The target is a Nudix hydrolase domain-containing protein: MKQRATVVCLMGTRILLVGKANSRWSLPGGKPDAGETFEAAAVRELMEETRLQAAGMQYLFEFAGARTCHHVFAAHVDERQTPVPSNEILRCTWAKVADISDLDTSVSTRGIVDVLALNRNYDPRVQSRYQRADAFVQNLREALHDVRLRGWTPALW

We start from this antibody Fv, its heavy chain (HC) and light chain (LC) each numbered sequentially: VH: EVQLQQSGAELVKPGASVKLSCKASGYTFTDFDMHWVKQRPGRGLEWIGRIAPYHGITKYNEKFKSKATLTVDKPSSTAYMQLSSLTSEDSAVYYCARENYGYFDALDYWGQGTTLTVSS VL: QAVVTQESALTTSPGETVTLTCRSSTGALGLFEFMNWVQEKPDHLFTGLIGGSSIRVPGVPARFSGSLIGNKAALTITGAQTEDEAIYFCALISSSSAVFGGGTKLTVL

The predicted pose of the binder on its target:
Amino acid sequence: MKQRATVVCLMGTRILLVGKANSRWSLPGGKPDAGETFEAAAVRELMEETRLQAAGMQYLFEFAGARTCHHVFAAHVDERQTPVPSNEILRCTWAKVADISDLDTSVSTRGIVDVLALNRNYDPRVQSRYQRADAFVQNLREALHDVRLRGWTPALW
Amino acid sequence: EVQLQQSGAELVKPGASVKLSCKASGYTFTDFDMHWVKQRPGRGLEWIGRIAPYHGITKYNEKFKSKATLTVDKPSSTAYMQLSSLTSEDSAVYYCARENYGYFDALDYWGQGTTLTVSS
Amino acid sequence: QAVVTQESALTTSPGETVTLTCRSSTGALGLFEFMNWVQEKPDHLFTGLIGGSSIRVPGVPARFSGSLIGNKAALTITGAQTEDEAIYFCALISSSSAVFGGGTKLTVL
């Protein structure tokens, strides 16, 4: 099974998607280089594909697709930065989470977004973006069973 | 400078349709969603729906799904709302408002409003 | 369907700190839900104040701050000014919808 660092960038109710020529929308990311950690790959792939510099990178969960295991990270990006399609990426968009099902998106992207939507136990009392992201990770870990042991549901296929 | 210029006041008869416009300037039109909001005196604000000009995707308040149709014309940077089968309950001021995703979906700029009067 | 509730009216004085509140009927807000704030001044002059529950829109004076705890949002004006007399709406924003509160008329005497 291929291993991929996959990056979630959130901006309010939106998530960053990227697209190659004639491809479905997907989350930024890629395969780690030799000797590279998944976190380092997440930072590098985000910059290479979108020119975004992450102020922080937090591991969320593993998502097992049919051929690819995604190591999913939340990236903190200064909201003043604008994504610029780069490398093999021809287009970027900040898509509303509710609009993902109306876009031509990869199966893994839809699955990962569905997992993010399981954050009902999220405590919004966190005052800053960084505190809010930390609370998100904690709530996801507490609210979800171990996603790695479950794999992914048929609805994510 | 960001501006949302709405079309002028409308006086229409019950059963008719009307198409209201909102011309955007001072920013890249396709980068930001456009919302439509209804205001009646003493009734506050009601959200009608939004349109994402880049993708063409719309979302509607269920109350307005059979009443309102949102469209855009990208070349003219203009958003439209068509209201159908008008009744006196549709008499209101209607606003367009830009959603700024860079400030976490703030409705930062609003049009001046279009007054719609439905009278027999 | 969510209901968003605000005080109908508040009165303050210049220089005072005043807090407007806004509550959602849905309980605690999820990751993709925010309580935003909009100001209406006379002649239907609407401007956005707050996005993401706490982020000031550019040009909004620093005396305005937003916060959210659970299902309760607050707009705090630290050192109110006479020009702050207005109607303030909060909105529960999600990725699929928006729901406005009834609005709070703030009087500054």

All the structures and binding changes here are computational predictions, not experimental observations.

The first trial changes HC Ile57 to Met, LC Phe32 to Arg and LC Ile93 to Val, and is predicted to be deleterious. LC Phe32 lies against target Leu10, Thr13, Val97 and Leu116, whereas arginine keeps only Leu10. HC Met57 loses target Leu103, LC Val93 gives up a faint contact, and the pose shifts. A charge probably suits that largely hydrophobic patch poorly, though we cannot separate the replacements. The starting design remains the reference, our best so far.

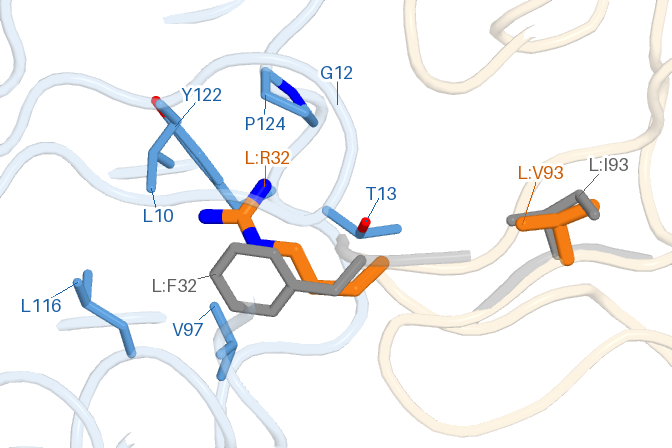
LC Phe32 to Arg and Ile93 to Val, with old side chains gray, new ones orange, and target residues, including Leu10, Val97 and Leu116, blue. Throughout, dashed lines are the polar contacts of just the one model drawn; the discussion ignores those that don't recur across predictions.

Next come HC Ile57 to Phe, Gly102 to Ala and Phe104 to Tyr, together predicted to be neutral. HC Phe57 covers target Asp99, Asp102 and Leu103 just as isoleucine does, and HC Ala102 hardly reaches the surface. HC Tyr104 adds target Met11, but HC His55 lets go of target Thr93, and HC Lys59 loses its salt bridge to target Asp102. Gains and losses may cancel.

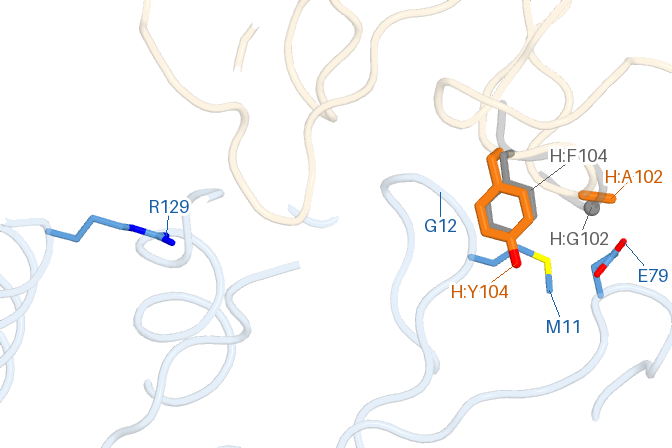
HC Phe104 to Tyr and Gly102 to Ala, with target Met11, Gly12 and Glu79.

In the third trial, HC Tyr101 to Phe and Gly102 to Arg are expected to enhance affinity. Either ring at HC 101 rests on target Met11, Arg14 and Trp94, so the hydroxyl looks dispensable. Where glycine only grazes the target, arginine lies along Met11 and hydrogen-bonds to the backbone of Glu79 and Gln81. The HC Asp31 backbone also gains a hydrogen bond to target Arg14. Arginine's reach is a plausible contributor, but the gain belongs to the pair, and both enter the reference.

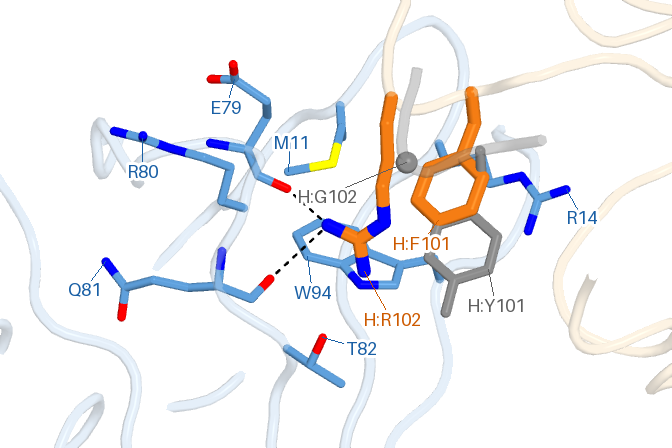
HC Tyr101 to Phe and Gly102 to Arg, with target Met11, Arg14, Glu79, Gln81 and Trp94.

The fourth trial combines HC Asp33 to Arg with Phe104 to Leu, and is predicted to be strongly deleterious. HC Asp33 forms salt bridges with target Arg14 and Lys96. In the variant the antibody docks differently, with HC Arg33 at target Ser101 and Asp102, and HC Leu104 at target Asp114. Reversing a charge beside these basic residues probably disfavors the original arrangement.

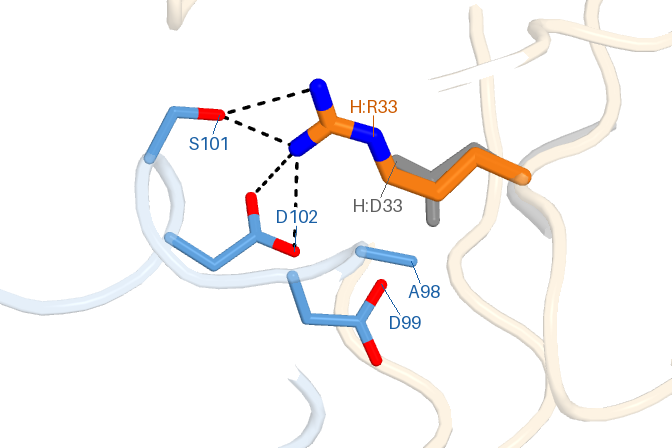
HC Asp33 to Arg near target Ser101 and Asp102, with the old binder laid onto the new pose.

Changing HC Arg50 to Thr and LC Ser95 to Ile is expected to reduce affinity sharply. Threonine forfeits arginine's salt bridge to target Asp99 and its contact with target Lys96. Isoleucine still touches target Val97 and Ala98, but loses Thr13, Lys96 and serine's hydrogen bond to the Ala98 backbone. Either replacement could be costly, and the reference stands.

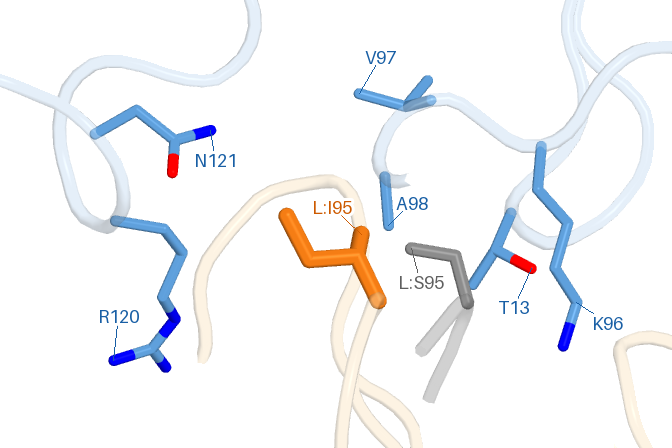
LC Ser95 to Ile, with target Thr13, Lys96, Val97 and Ala98.

The sixth trial, HC Glu99 to Asp with LC Leu31 to Lys, is predicted to be neutral. Despite a shift in pose, the shorter acid still pairs with target Lys96. At LC 31, leucine and lysine alike only skim target Leu116 and Asn119, so little seems to be at stake. Neither replacement is kept.

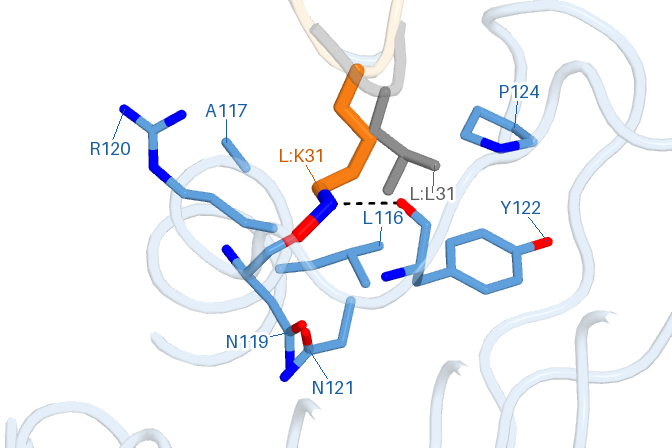
LC Leu31 to Lys, with target Leu116, Asn119 and Arg120.

Now take HC Arg50 to His and Arg102 to Asn, a pair predicted to be highly deleterious. Histidine hydrogen-bonds to target Lys96 but lacks the salt bridge to target Asp99. Asparagine, shorter than arginine, loses the backbone bonds to target Glu79 and Gln81, and the pose moves. As in the fifth trial, losing the HC Arg50 bridge accompanies a large setback, which suggests that it matters without isolating it.

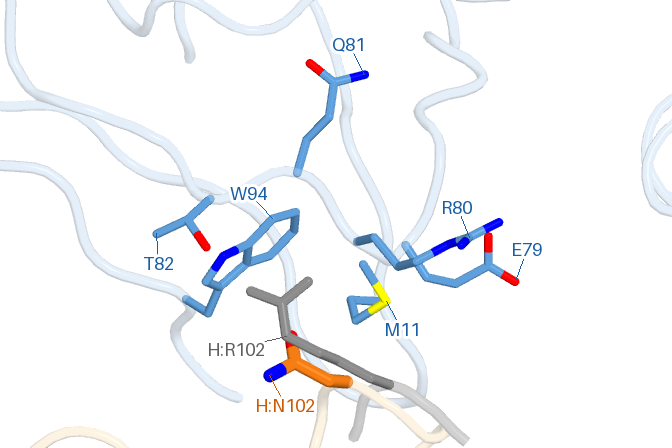
HC Arg102 to Asn, with target Met11, Glu79 and Gln81.

The eighth trial brings HC Phe104 to Tyr, HC Asp105 to Asn and LC Ser54 to Gly, and affinity is expected to stay about the same. Asparagine preserves aspartate's hydrogen bonds to target Thr13, so in this pose hydrogen bonding seems to count for more than charge. Both rings at HC 104 are peripheral, and LC 54 makes no lasting contact. We keep the reference.

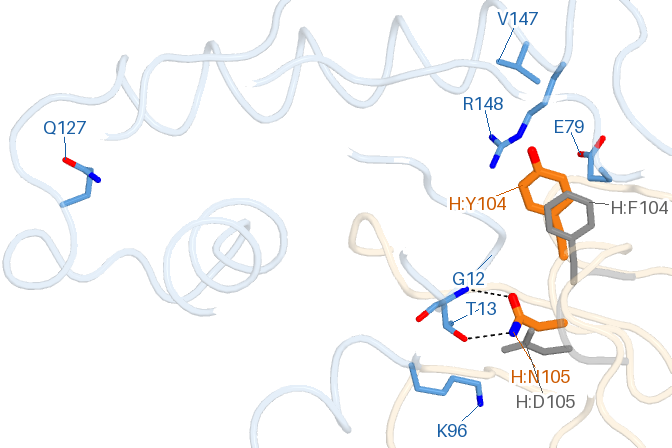
HC Asp105 to Asn and Phe104 to Tyr, with target Gly12, Thr13 and Lys96.

With HC Phe101 to Ala and LC Ser95 to Thr, the ninth trial is expected to reduce affinity. Alanine retains target Met11 but cannot span Arg14 and Trp94 as the ring does. Threonine, despite its hydroxyl, loses the bond to the target's Ala98 backbone, perhaps because its branch crowds the site. The pose shifts too, and HC Asp33 parts from target Lys96.

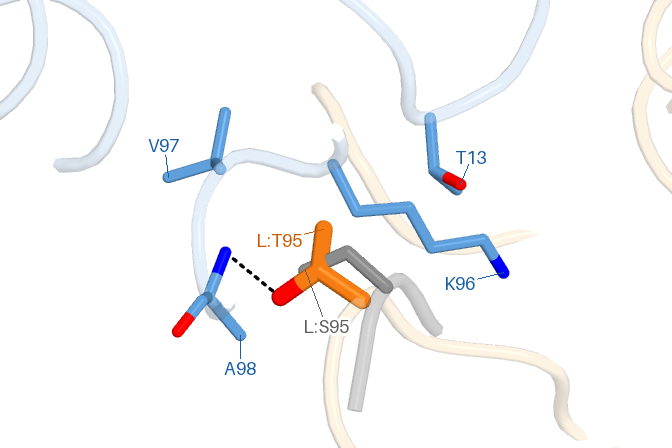
LC Ser95 to Thr, with target Thr13, Lys96, Val97 and Ala98.

HC Asp31 to Ser and Tyr54 to Glu, in the tenth trial, are predicted to be neutral. HC 31 bonds to target Arg14 through its backbone, which serine supplies equally well. Glutamate gains a hydrogen bond to target Thr93, which tyrosine only brushes, but such a bond may merely replace one to water. The reference is unchanged.

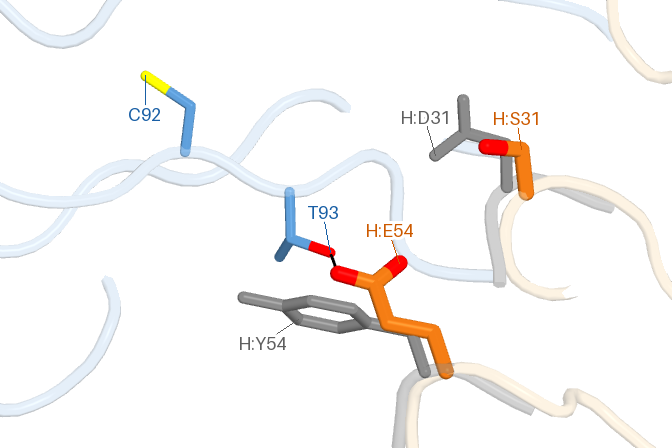
HC Tyr54 to Glu and Asp31 to Ser, with target Cys92 and Thr93.

The eleventh trial changes HC Met34 to Ile, Glu99 to Asp and Phe101 to Asp, and is predicted to be beneficial. HC Asp101 gives up the ring's contacts with target Met11 and Trp94, but forms a salt bridge with target Arg14 and a backbone-to-backbone hydrogen bond with target Thr13. Unlike alanine, then, it offers something in exchange for the ring. HC Asp99 keeps the bridge to target Lys96, and HC 34 has no steady contact before or after.

As the pose adjusts, HC Arg102 trades its backbone bonds for contact with target Glu79, and HC Phe104 settles against target Thr13. Better charge matching is a reasonable interpretation, although no replacement is tested alone. All three join the reference.

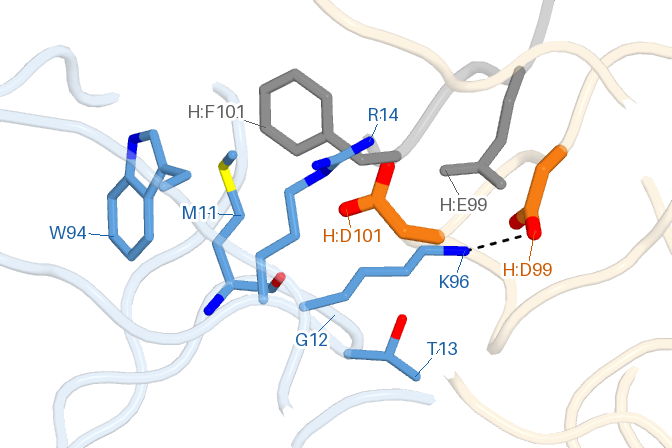
HC Phe101 to Asp and Glu99 to Asp, with target Thr13, Arg14 and Lys96.

Then come LC Ser95 to Asn and Ser96 to His, expected to reduce affinity greatly. Asparagine keeps the bond to the target's Ala98 backbone and adds one to Val97, while LC 96 stays marginal. The pose shifts, separating HC Arg102 from target Glu79 and LC Leu31 from target Leu140, and creating contacts around target Pro124. The local contacts do not explain so large a loss.

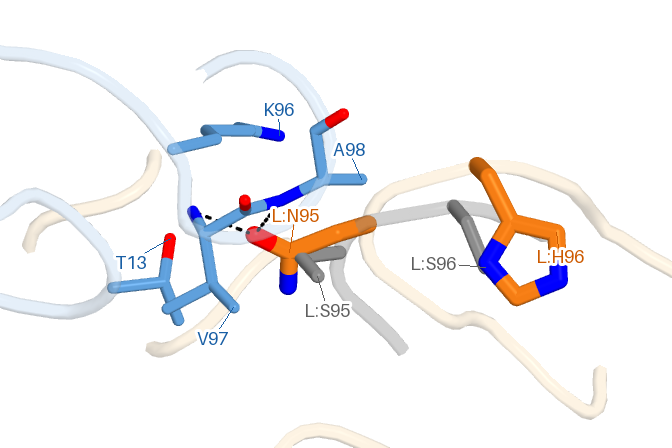
LC Ser95 to Asn and Ser96 to His, with target Val97 and Ala98.

The thirteenth trial, HC Tyr103 to Asp with LC Phe32 to Val, is predicted to be severely deleterious. In this reference, LC Phe32 nestles among target Leu10, Val97 and Phe136, while valine reaches only Val97. The pose moves, and LC Leu31 loses target Leu140. Valine is probably too small for the patch. HC 103 has no stable contact in either form, though its new charge could act indirectly.

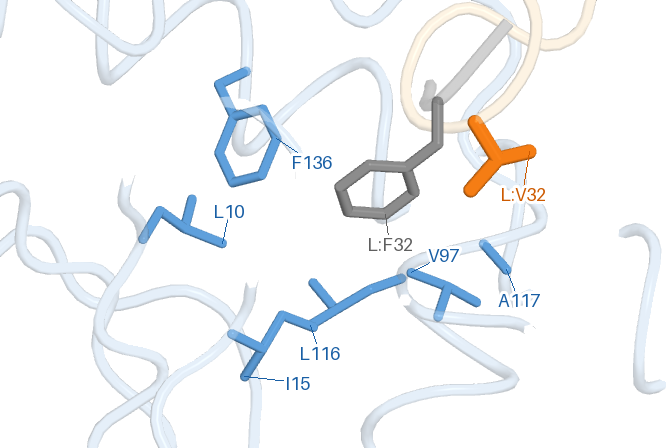
LC Phe32 to Val, with target Leu10, Val97 and Phe136.

Together, HC Tyr54 to Trp, HC His55 to Phe and LC Leu31 to Tyr are expected to reduce affinity. HC 54 remains at the fringe. HC Phe55 adds target Trp25 but cannot make histidine's hydrogen bond to target Thr93. LC Tyr31 leaves target Leu116 and Leu140 for Asn119 and Tyr122. The new contacts apparently fail to repay the old ones.

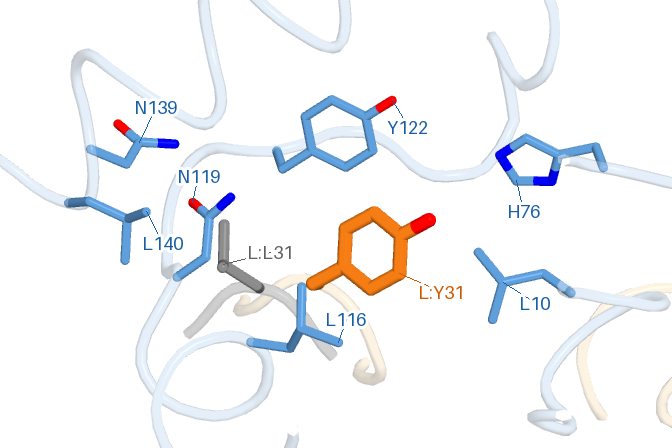
LC Leu31 to Tyr, with target Leu116, Asn119, Tyr122 and Leu140.

In the fifteenth trial, HC Arg50 to Lys, HC Tyr103 to Trp and LC Phe32 to Tyr are predicted to be strongly deleterious. The variant cannot be placed reliably on the target, so we have no new contacts to explain this. The replacements look conservative, yet they alter both the partner of target Asp99 and the ring in the hydrophobic patch, where shape and polarity may matter closely.

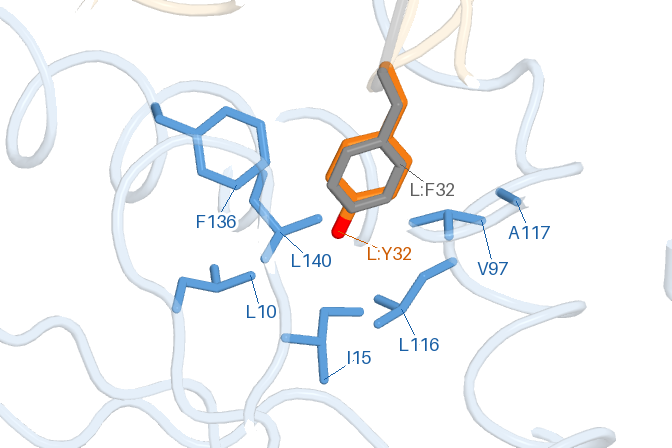
LC Phe32 to Tyr near target Leu10, Val97 and Phe136, with the variant laid onto the reference pose.

The sixteenth trial changes HC Phe32 to Tyr, Ala52 to Val and Asp99 to Ser, and is expected to reduce affinity substantially. Serine cannot maintain the salt bridge to target Lys96, which both glutamate and aspartate make. HC 32 and 52 touch the target lightly at most, but the backbone bonds from HC Asp31 to target Arg14 and from HC Asp101 to target Thr13 disappear. The missing charge is a plausible cause, possibly alongside disturbed loops.

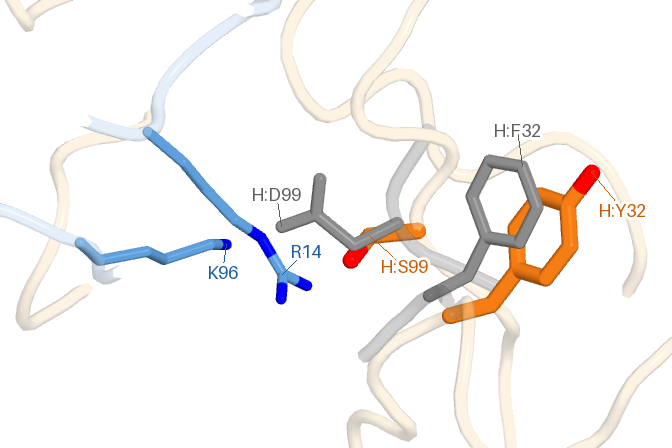
HC Asp99 to Ser and Phe32 to Tyr, with target Arg14 and Lys96.

The best design overall is therefore that of the eleventh trial. Relative to the start, it carries HC Met34 to Ile, Glu99 to Asp, Tyr101 to Asp and Gly102 to Arg, which together are expected to enhance affinity greatly.

Here is its sequence: VH: EVQLQQSGAELVKPGASVKLSCKASGYTFTDFDIHWVKQRPGRGLEWIGRIAPYHGITKYNEKFKSKATLTVDKPSSTAYMQLSSLTSEDSAVYYCARDNDRYFDALDYWGQGTTLTVSS VL: QAVVTQESALTTSPGETVTLTCRSSTGALGLFEFMNWVQEKPDHLFTGLIGGSSIRVPGVPARFSGSLIGNKAALTITGAQTEDEAIYFCALISSSSAVFGGGTKLTVL

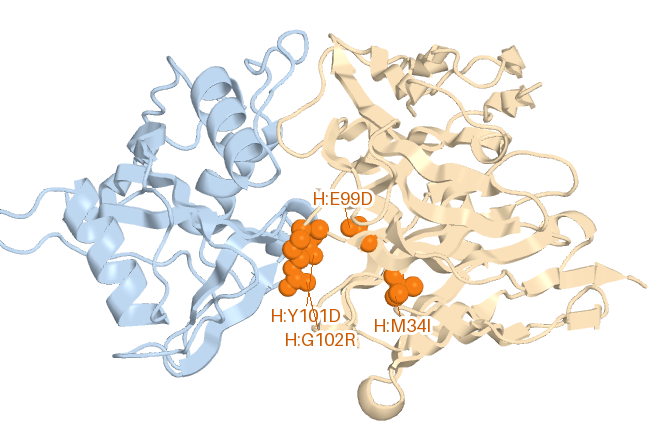
The whole final complex, with the target pale blue, the binder pale orange, and side chains that differ from the start as orange spheres.

So what does this target want? The predictions favor acids at HC 33, 99 and 101 facing target Arg14 and Lys96, supported by HC Asp105, which bonds to target Thr13 and, in the final design, pairs with Lys96. Nearby, the charges reverse: HC Arg50 and Lys59 meet target Asp99 and Asp102. The predictions also favor a long arginine at HC 102 against target Met11 and Glu79, a hydrogen-bonding histidine at HC 55 for target Thr93, and a hydrophobic residue at HC 57 reaching target Leu103.

On the other chain, they favor LC Phe32 and Leu31 over the hydrophobic surface of target Leu10, Val97, Leu116, Phe136 and Leu140, and a small serine at LC 95 against the target's Ala98 backbone.

They argue against a positive charge at HC 33, removing the acid at HC 99, exchanging HC Arg50 or LC Phe32, and enlarging LC Ser95. Since those replacements all come in combinations, each warning remains an inference.